# Design review: a helical minibinder against deoxycytidylate deaminase

The target is deoxycytidylate deaminase, the enzyme that converts dCMP to dUMP. The binder is a 66-residue minibinder built mainly from two helices. Structures and outcomes alike are computed; nothing here has been measured in the laboratory, so every statement about binding is a prediction.

Target: MLKWHLRFLDLADHVAQWSKDPSTKVGCVLVNDDRQVVGMGYNGFPRGVEDGADRYADRSIKYPMVVHAEANAILNAVGTTRGTIAYVTHHPCADCMGLLIQAGIRSIITHRPDEGLAARFCDSFAITKTMGTESGVPVTFLEDLLDG

Starting design: DPEYRRRYRQIRRQLRRYRRLLAYYGRLLRSGGGSDVEVRAEYAQYRWYVRRALRRLRIYRRAIRQ

Here is the predicted structure of the unmutated complex.
Amino acid sequence: MLKWHLRFLDLADHVAQWSKDPSTKVGCVLVNDDRQVVGMGYNGFPRGVEDGADRYADRSIKYPMVVHAEANAILNAVGTTRGTIAYVTHHPCADCMGLLIQAGIRSIITHRPDEGLAARFCDSFAITKTMGTESGVPVTFLEDLLDG
Amino acid sequence: DPEYRRRYRQIRRQLRRYRRLLAYYGRLLRSGGGSDVEVRAEYAQYRWYVRRALRRLRIYRRAIRQ
Repeated sequence: MLKWHLRFLDLADHVAQWSKDPSTKVGCVLVNDDRQVVGMGYNGFPRGVEDGADRYADRSIKYPMVVHAEANAILNAVGTTRGTIAYVTHHPCADCMGLLIQAGIRSIITHRPDEGLAARFCDSFAITKTMGTESGVPVTFLEDLLDG
Repeated sequence: DPEYRRRYRQIRRQLRRYRRLLAYYGRLLRSGGGSDVEVRAEYAQYRWYVRRALRRLRIYRRAIRQ
């Protein structure tokens, strides 16, 4: 399993590179039991919305315009998302965790946030963990799987 | 696993390339060349690529040691 988790999280990292946000690049891939990618997404403005550097530099415009990678992966999916594993490059916030649970995601593999990110978003990440525990949808850090 | 070693080497090559571009855009910012917004965006992007590459190297190094 570790080899495949590395492969799919690497793929999510690659998808993240497609984001036009120069400082915040998130990728998400949804994978079923047959190791098929049924959906993928990165953070960005909706299709047809102008996505120039000026808008990404202005938080008052960027934050309301951006669609998160997790949401895009679910919305872009072909076939069912139920029972899939979500490989997400960044710890999901509570809002995105709700979407993942409602989409029927079975489990989430992600990277552990660094100390700065964890401090800034500790409340949202704590809520995400609570939702995961209560829904039976675990959030697992790839870094914890390397301890063996 | 030879796949982990191969990926590790590939990431090292990418990191060297990204560091050169990050240094280039850093110099451009200091010289005032190009559009401030676009140059800042390119600099931030290559900074992100460097940080991502460093994280992936740590992961694959640990995976190789298993």

The starting design sat against three parts of the target: the helical stretch from L2 to Q17, the loop around P22 and K25, and the C-terminal helix around L142 to D147. The target's A53 and D54 added a small patch at the edge. This is a surface of mixed character, with basic K3, R7 and K25, acidic D10, D13 and D147, and greasy L2, L6, L142 and L146 between them.

Near the binder's N-terminus, D1 formed a salt bridge with the target's K3, and E3 formed one with the target's R7. Binder Y4 lay against K3 and L6, and binder R7 paired with D10. Helix 2 supplied most of the rest. V37, A41 and A44 made small apolar contacts with A53, D54 and P22. Q45, W48 and Y49 gathered around K25, while R52, R55, R56 and Y60 faced D10 and D13. I59 covered L142 and L146, R62 paired with D147, and Q66 reached the backbone of L146. This design was the first reference.

Trial 1. The substitutions were Y49H+Y60F, both on helix 2. The pair was a poorer predicted binder, and the reference stayed as it was. In the reference, Y49 packed against the target's Q17 and K25, while Y60 packed on D10 and hydrogen-bonded to it. The variant's placement on the target was not modelled with confidence, so its new contacts cannot be read. Phenylalanine has no hydroxyl, so the loss of the D10 hydrogen bond may have contributed, but Y49H changed at the same time and the two cannot be separated.

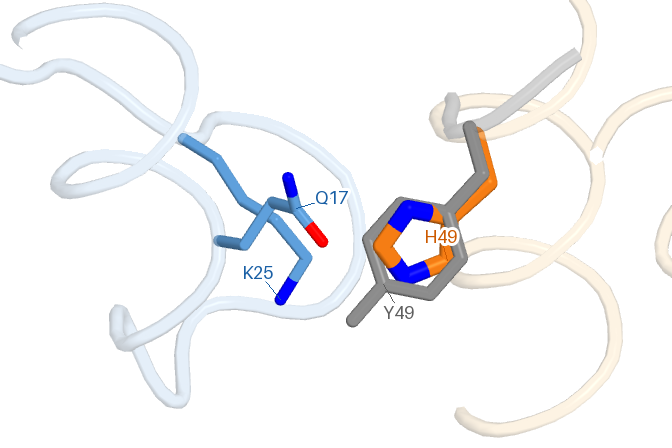
Y49H, with the old side chain in gray, the new one in orange and the target's Q17 and K25 in blue. In every panel, a dashed line is a polar contact in that particular model; the text follows the consensus of the predictions, so the two can differ.

Trial 2. The substitutions were W48Y+R55T, again both on helix 2. The variant ranked lower than the reference, which was kept. W48 had packed on the target's A16 and K25; R55 had formed a salt bridge with D13 and lain against H111. No trustworthy pose emerged for the variant. Threonine carries no charge, so it could not have replaced the salt bridge to D13, which is one plausible reason for the predicted loss. The share owed to W48Y is unknown.

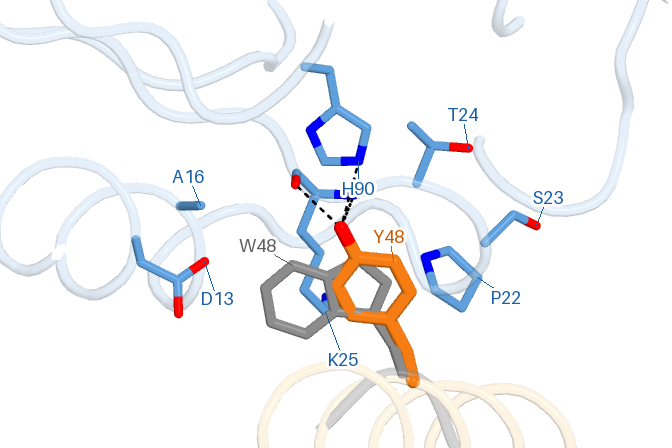
W48Y, drawn with the target's D13, A16, P22, S23, T24, K25 and H90.

Trial 3. The substitution was E3W, near the start of helix 1. It was computed to be unfavorable, and the reference did not change. E3 had a single listed role, a salt bridge with the target's R7. The model did not settle on a dependable position for the tryptophan variant. Tryptophan is large and uncharged, so the likely problem was an arginine left without its acidic partner.

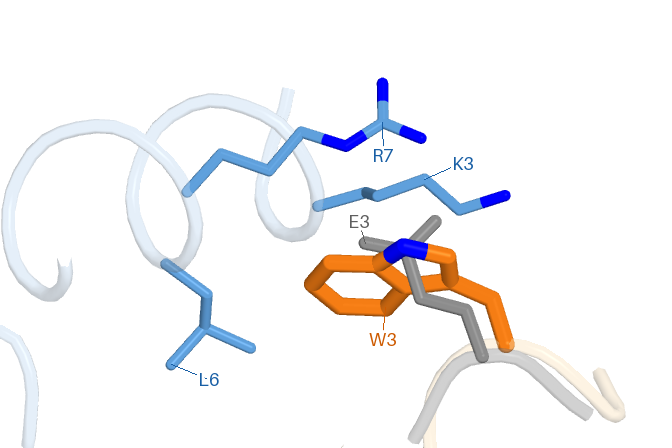
E3W, drawn with the target's K3, L6 and R7.

Trial 4. The substitutions were A63K+Q66M, at the end of helix 2 and in the C-terminal loop. Together they gave a large predicted loss, and the reference was retained. A63 had only grazed the target's L6 and L146, whereas the side chain of Q66 had hydrogen-bonded to the backbone of L146. The variant's own arrangement at the interface remained uncertain. Methionine's side chain cannot make an ordinary hydrogen bond like glutamine's, which may have mattered, although the added lysine charge beside two leucines is confounded with it.

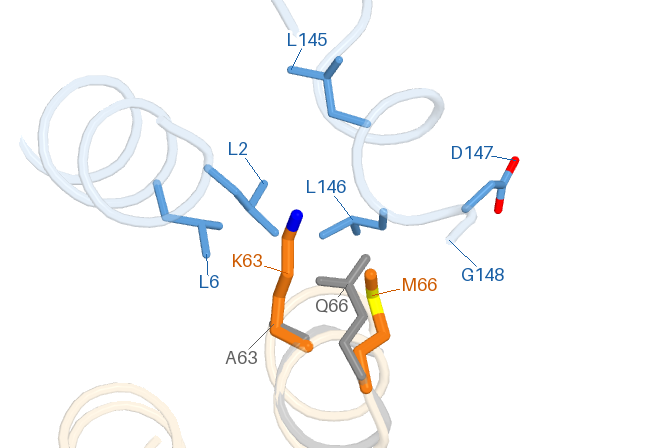
A63K and Q66M, laid onto the earlier design's pose, with the target's L2, L6, L145, L146, D147 and G148.

Trial 5. The substitutions were Q45N+Q66R, one in helix 2 and one in the C-terminal loop. The pair was a far better predicted binder and became the new reference, so both changes were carried forward. Q45 had packed on the target's P22 and K25 and hydrogen-bonded to K25, and its backbone had also hydrogen-bonded to the backbone of P22. N45 kept the packing and the K25 bond, but the backbone link was no longer seen. R66 kept the hydrogen bond to the backbone of L146 and added packing on L2 and L146. The longer arginine's wider contact may explain part of the predicted gain, but no variant tested either change alone.

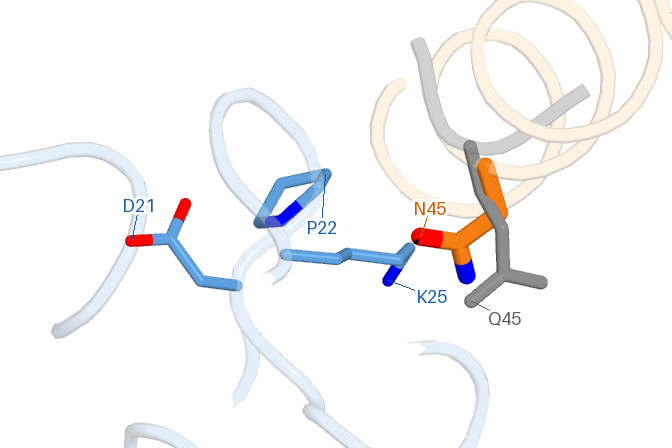
Q45N, drawn with the target's D21, P22 and K25.

Trial 6. The substitution was N45H, at the helix 2 position changed in the previous trial. Predicted binding was about level with the reference, and asparagine was kept. N45 packed on the target's P22 and K25 and hydrogen-bonded to K25. H45 preserved all of that and also touched K20. Histidine, like asparagine, is polar, which probably let it keep the K25 hydrogen bond; the extra contact with K20 brought no clear predicted benefit.

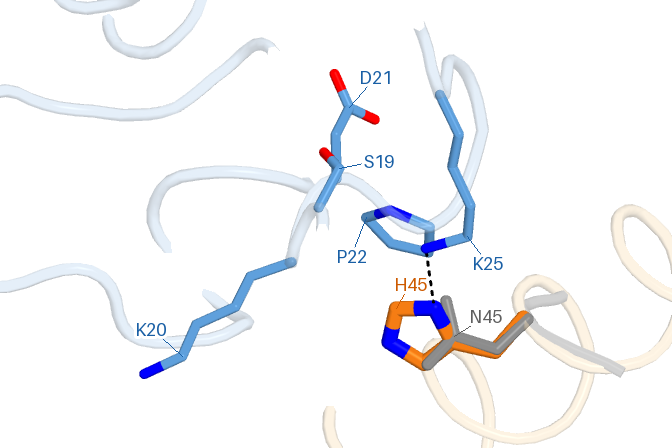
N45H, drawn with the target's S19, K20, D21, P22 and K25.

Trial 7. The substitution was D1Y, at the binder's N-terminal residue. It ranked far lower, and the reference stood. D1 had formed a salt bridge with the target's K3. With tyrosine there, the complex was not placed with confidence, so any replacement contact is unknown. Tyrosine is normally uncharged and could not have paired with the lysine as aspartate did, which may account for the loss, though not obviously for its size.

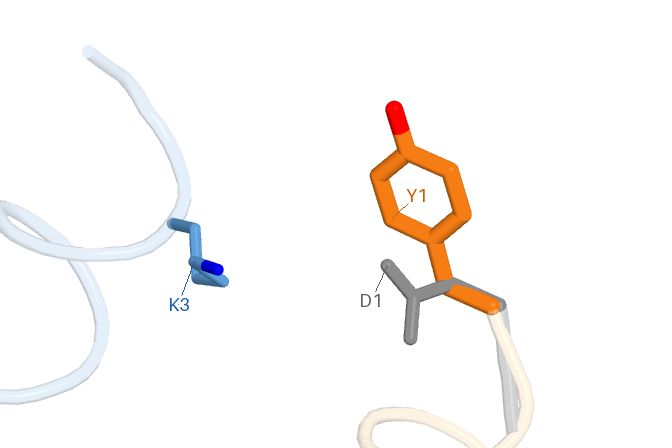
D1Y, drawn with the target's K3.

Trial 8. The substitution was R56M, on the face of helix 2 toward the target's acidic residues. The variant was a poorer predicted binder, and R56 was retained. The arginine had formed a salt bridge with D10. M56 instead packed on H111 and L142, and the whole pose shifted. Binder E42 and N45 gained contacts with S23, while Y4 lost its packing on L6, V37 lost A53 and A41 lost P22. An apolar methionine cannot satisfy an aspartate, so the new contacts probably did not make up for the lost pairing.

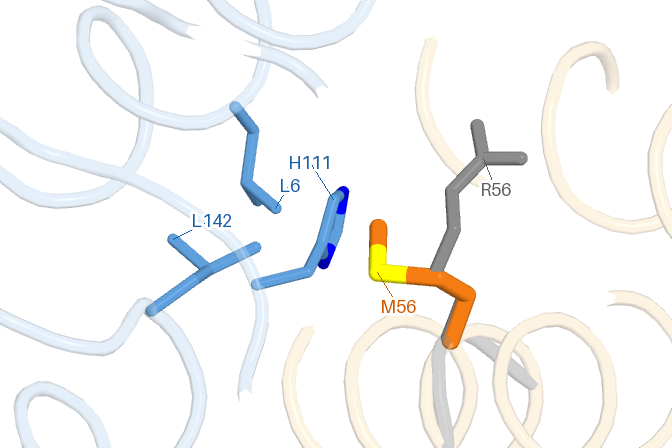
R56M, with the old binder laid onto the new pose and the target's L6, H111 and L142 shown.

Trial 9. The substitutions were Y4M+N45W, one on each helix. Predicted binding was much weaker, and neither change was carried forward. Y4 had packed on the target's K3 and L6; N45 had packed on P22 and K25 and hydrogen-bonded to K25. The variant had no reliable modelled pose. Tryptophan is much bulkier than asparagine and may have been hard to fit beside P22 and K25, but the loss of the tyrosine could equally be responsible.

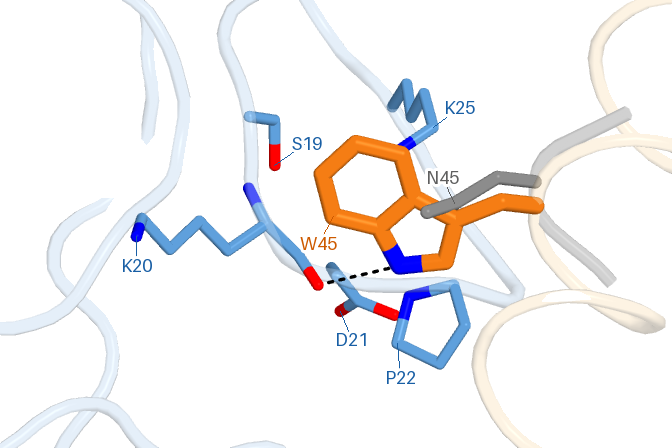
N45W, drawn with the target's S19, K20, D21, P22 and K25.

Trial 10. The substitutions were E3L+R62N, on helix 1 and helix 2. They produced a large predicted loss, leaving the reference in place. E3 had its salt bridge with the target's R7. R62 did more: it formed a salt bridge with D147, packed on L146 and hydrogen-bonded to the backbone of E143. How the variant would sit could not be established. Both replacements are uncharged, so two salt bridges were probably given up at once, and the cost cannot be divided between them.

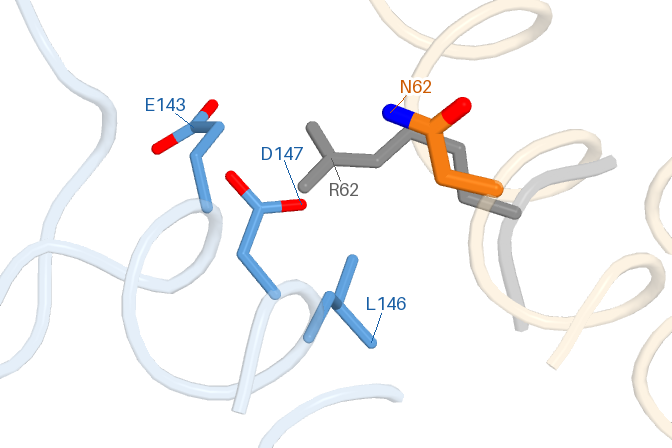
R62N, drawn with the target's E143, L146 and D147.

Trial 11. The substitution was W48D, on helix 2. It was roughly equal to the reference in predicted binding, and W48 stayed. In the reference, the tryptophan packed on the target's K25. D48 made only slight contact there, but neighboring R52 moved its packing from D13 to K25 and hydrogen-bonded to the backbone of K25. That rearrangement may have offset the lost aromatic contact.

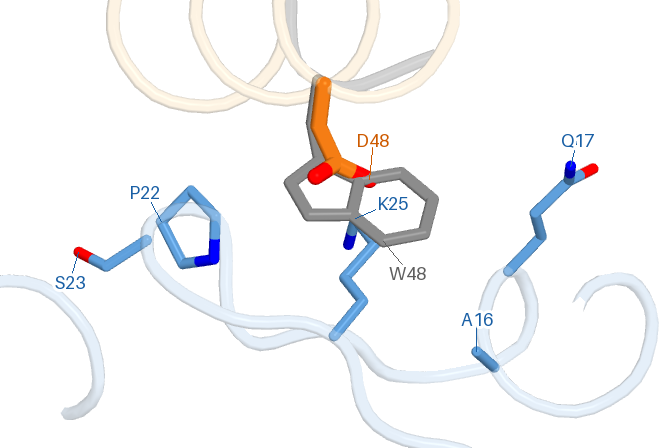
W48D, drawn with the target's A16, Q17, P22, S23 and K25.

Trial 12. The substitutions were Y4N+Y60N, removing one tyrosine from each helix. The pair was a far poorer predicted binder, and the reference was unchanged. Y4 had packed on the target's K3 and L6; Y60 had packed on L6 and D10 and hydrogen-bonded to D10. The new side chains could not be located with confidence. Asparagine is small and has no aromatic ring, so reduced cover over L6 is a reasonable suspicion, with the blame shared between the two positions.

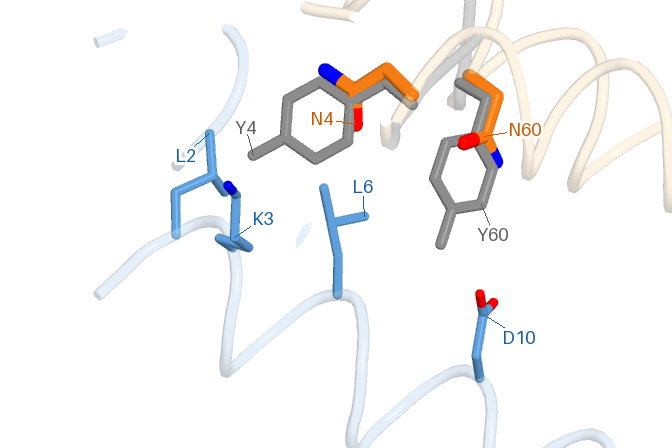
Y60N and Y4N, laid onto the earlier design's pose, with the target's L2, K3, L6 and D10.

Trial 13. The substitutions were Y4H+R56I, on helix 1 and helix 2. They were computed to be strongly unfavorable, and the reference held. Y4 had packed on the target's K3 and L6, and R56 had formed its salt bridge with D10. The modelled complex was again too uncertain to show what replaced them. Isoleucine offers D10 neither a charge nor a hydrogen bond, which probably hurt, but the effect of Y4H cannot be isolated.

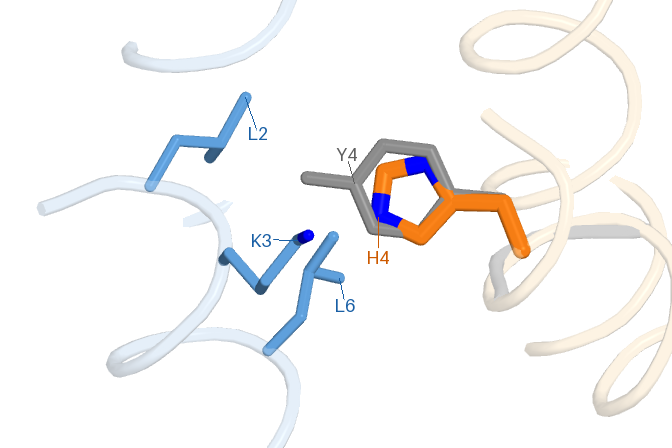
Y4H, laid onto the earlier design's pose, with the target's L2, K3 and L6.

Trial 14. The substitution was E3V, on helix 1. On its own it gave a large predicted loss, and glutamate was kept. E3 had been paired with the target's R7 through a salt bridge. No firm pose was obtained with valine. Because valine is apolar and uncharged, the missing partner for R7 is the likeliest explanation, as it was for tryptophan at this position.

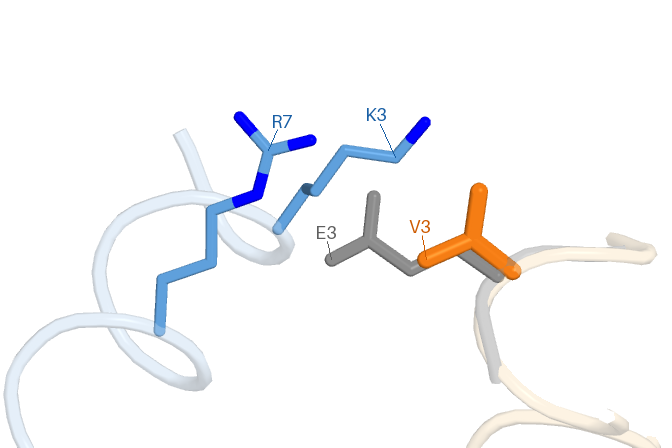
E3V, laid onto the earlier design's pose, with the target's K3 and R7.

Trial 15. The substitutions were E3G+R66Y, near the two ends of the binder. The variant ranked far lower, and the reference remained. E3 had its salt bridge with the target's R7. R66 had packed on L2 and L146 and hydrogen-bonded to the backbone of L146. The variant's interface was not resolved with any confidence. Glycine has no side chain with which to pair with R7, so that loss probably contributed; whether tyrosine at 66 helped or harmed cannot be told.

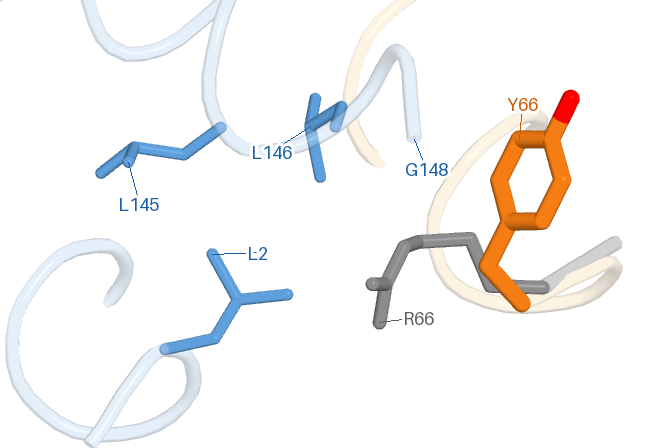
R66Y, drawn with the target's L2, L145, L146 and G148.

Trial 16. The substitutions were R7Q+R56F, one on each helix. Predicted binding was far weaker, and both arginines were kept. In this reference, binder R7 made only marginal contact with the target's D10, while R56 held the salt bridge to it. The variant's placement was too doubtful to interpret. Phenylalanine is apolar and cannot pair with an aspartate, so R56F may have carried much of the harm, but R7Q was not tested alone.

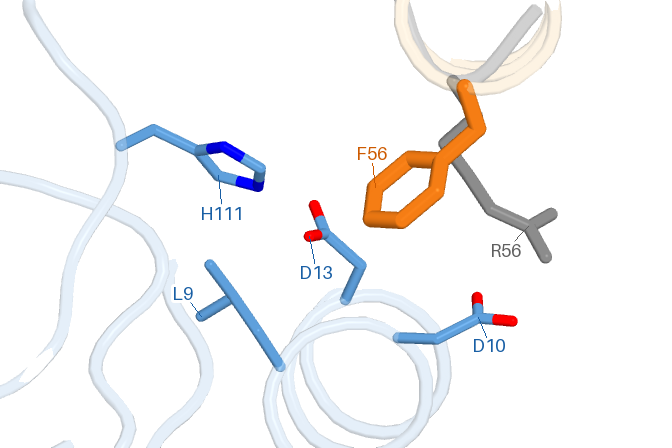
R56F, drawn with the target's L9, D10, D13 and H111.

Trial 17. The substitution was N45M, on helix 2. It was a poorer predicted binder, and asparagine stayed. N45 had packed on the target's P22 and K25 and hydrogen-bonded to K25. M45 still packed on K25, and its backbone hydrogen-bonded to the backbone of P22, but the side chain's hydrogen bond was gone. At the far end, R66 also lost its hydrogen bond to the backbone of L146. Methionine's apolar side chain was probably a weaker match for the lysine's polar end.

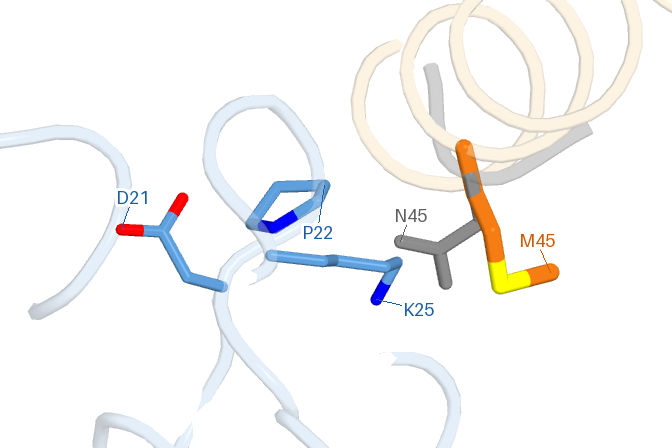
N45M, drawn with the target's D21, P22 and K25.

Trial 18. The substitution was R56Q, on helix 2. It was a better predicted binder and became the new reference. The arginine's salt bridge with the target's D10 gave way to a hydrogen bond from Q56 to the same residue. Glutamine is uncharged but polar, which probably explains why it could still serve D10 where apolar side chains could not. The contacts do not show why it should outrank arginine.

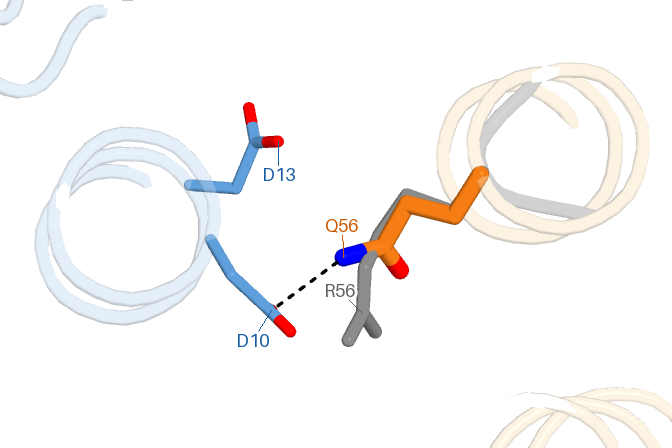
R56Q, drawn with the target's D10 and D13.

The overall best design is therefore the starting design with Q45N, Q66R and R56Q. It ranked far higher than the start, and its interface was modelled with confidence.

Final design: DPEYRRRYRQIRRQLRRYRRLLAYYGRLLRSGGGSDVEVRAEYANYRWYVRRALRQLRIYRRAIRR

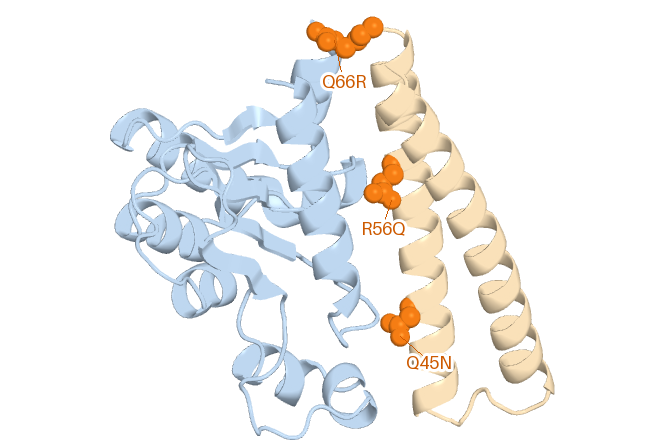
The whole final complex, with the target in pale blue, the binder in pale orange and the side chains that differ from the start as orange spheres.

What this target wants, as far as the predictions go, is a binder that answers its charges one by one and covers the leucines between them. At the N-terminal end, the predictions favor acids: D1 opposite K3 and E3 opposite R7. Tyrosine at 1, and tryptophan or valine at 3, each ranked lower as single changes. Leucine and glycine at 3 also appeared in losing variants, but alongside other substitutions.

Position 56 faces D10 and needs a polar side chain. Glutamine was favored over arginine, and methionine alone was unfavorable; isoleucine and phenylalanine appeared only in losing pairs. Position 45, beside P22 and K25, favors a modest polar residue that can hydrogen-bond to K25. Asparagine and histidine were about equal, methionine was worse, and tryptophan failed only in company. Position 48 is more forgiving, since aspartate matched tryptophan there.

At position 66, arginine is the current choice because it reaches L2 and L146, but its benefit was never separated from that of Q45N. The evidence is also indirect for Y4 and Y60, which cover L6 and neighboring residues, and for R55 and R62, which pair with D13 and D147. Changes at these positions lost only in combination, so keeping them is the cautious course. Above all, the predictions advise against putting apolar side chains where the target presents a charge.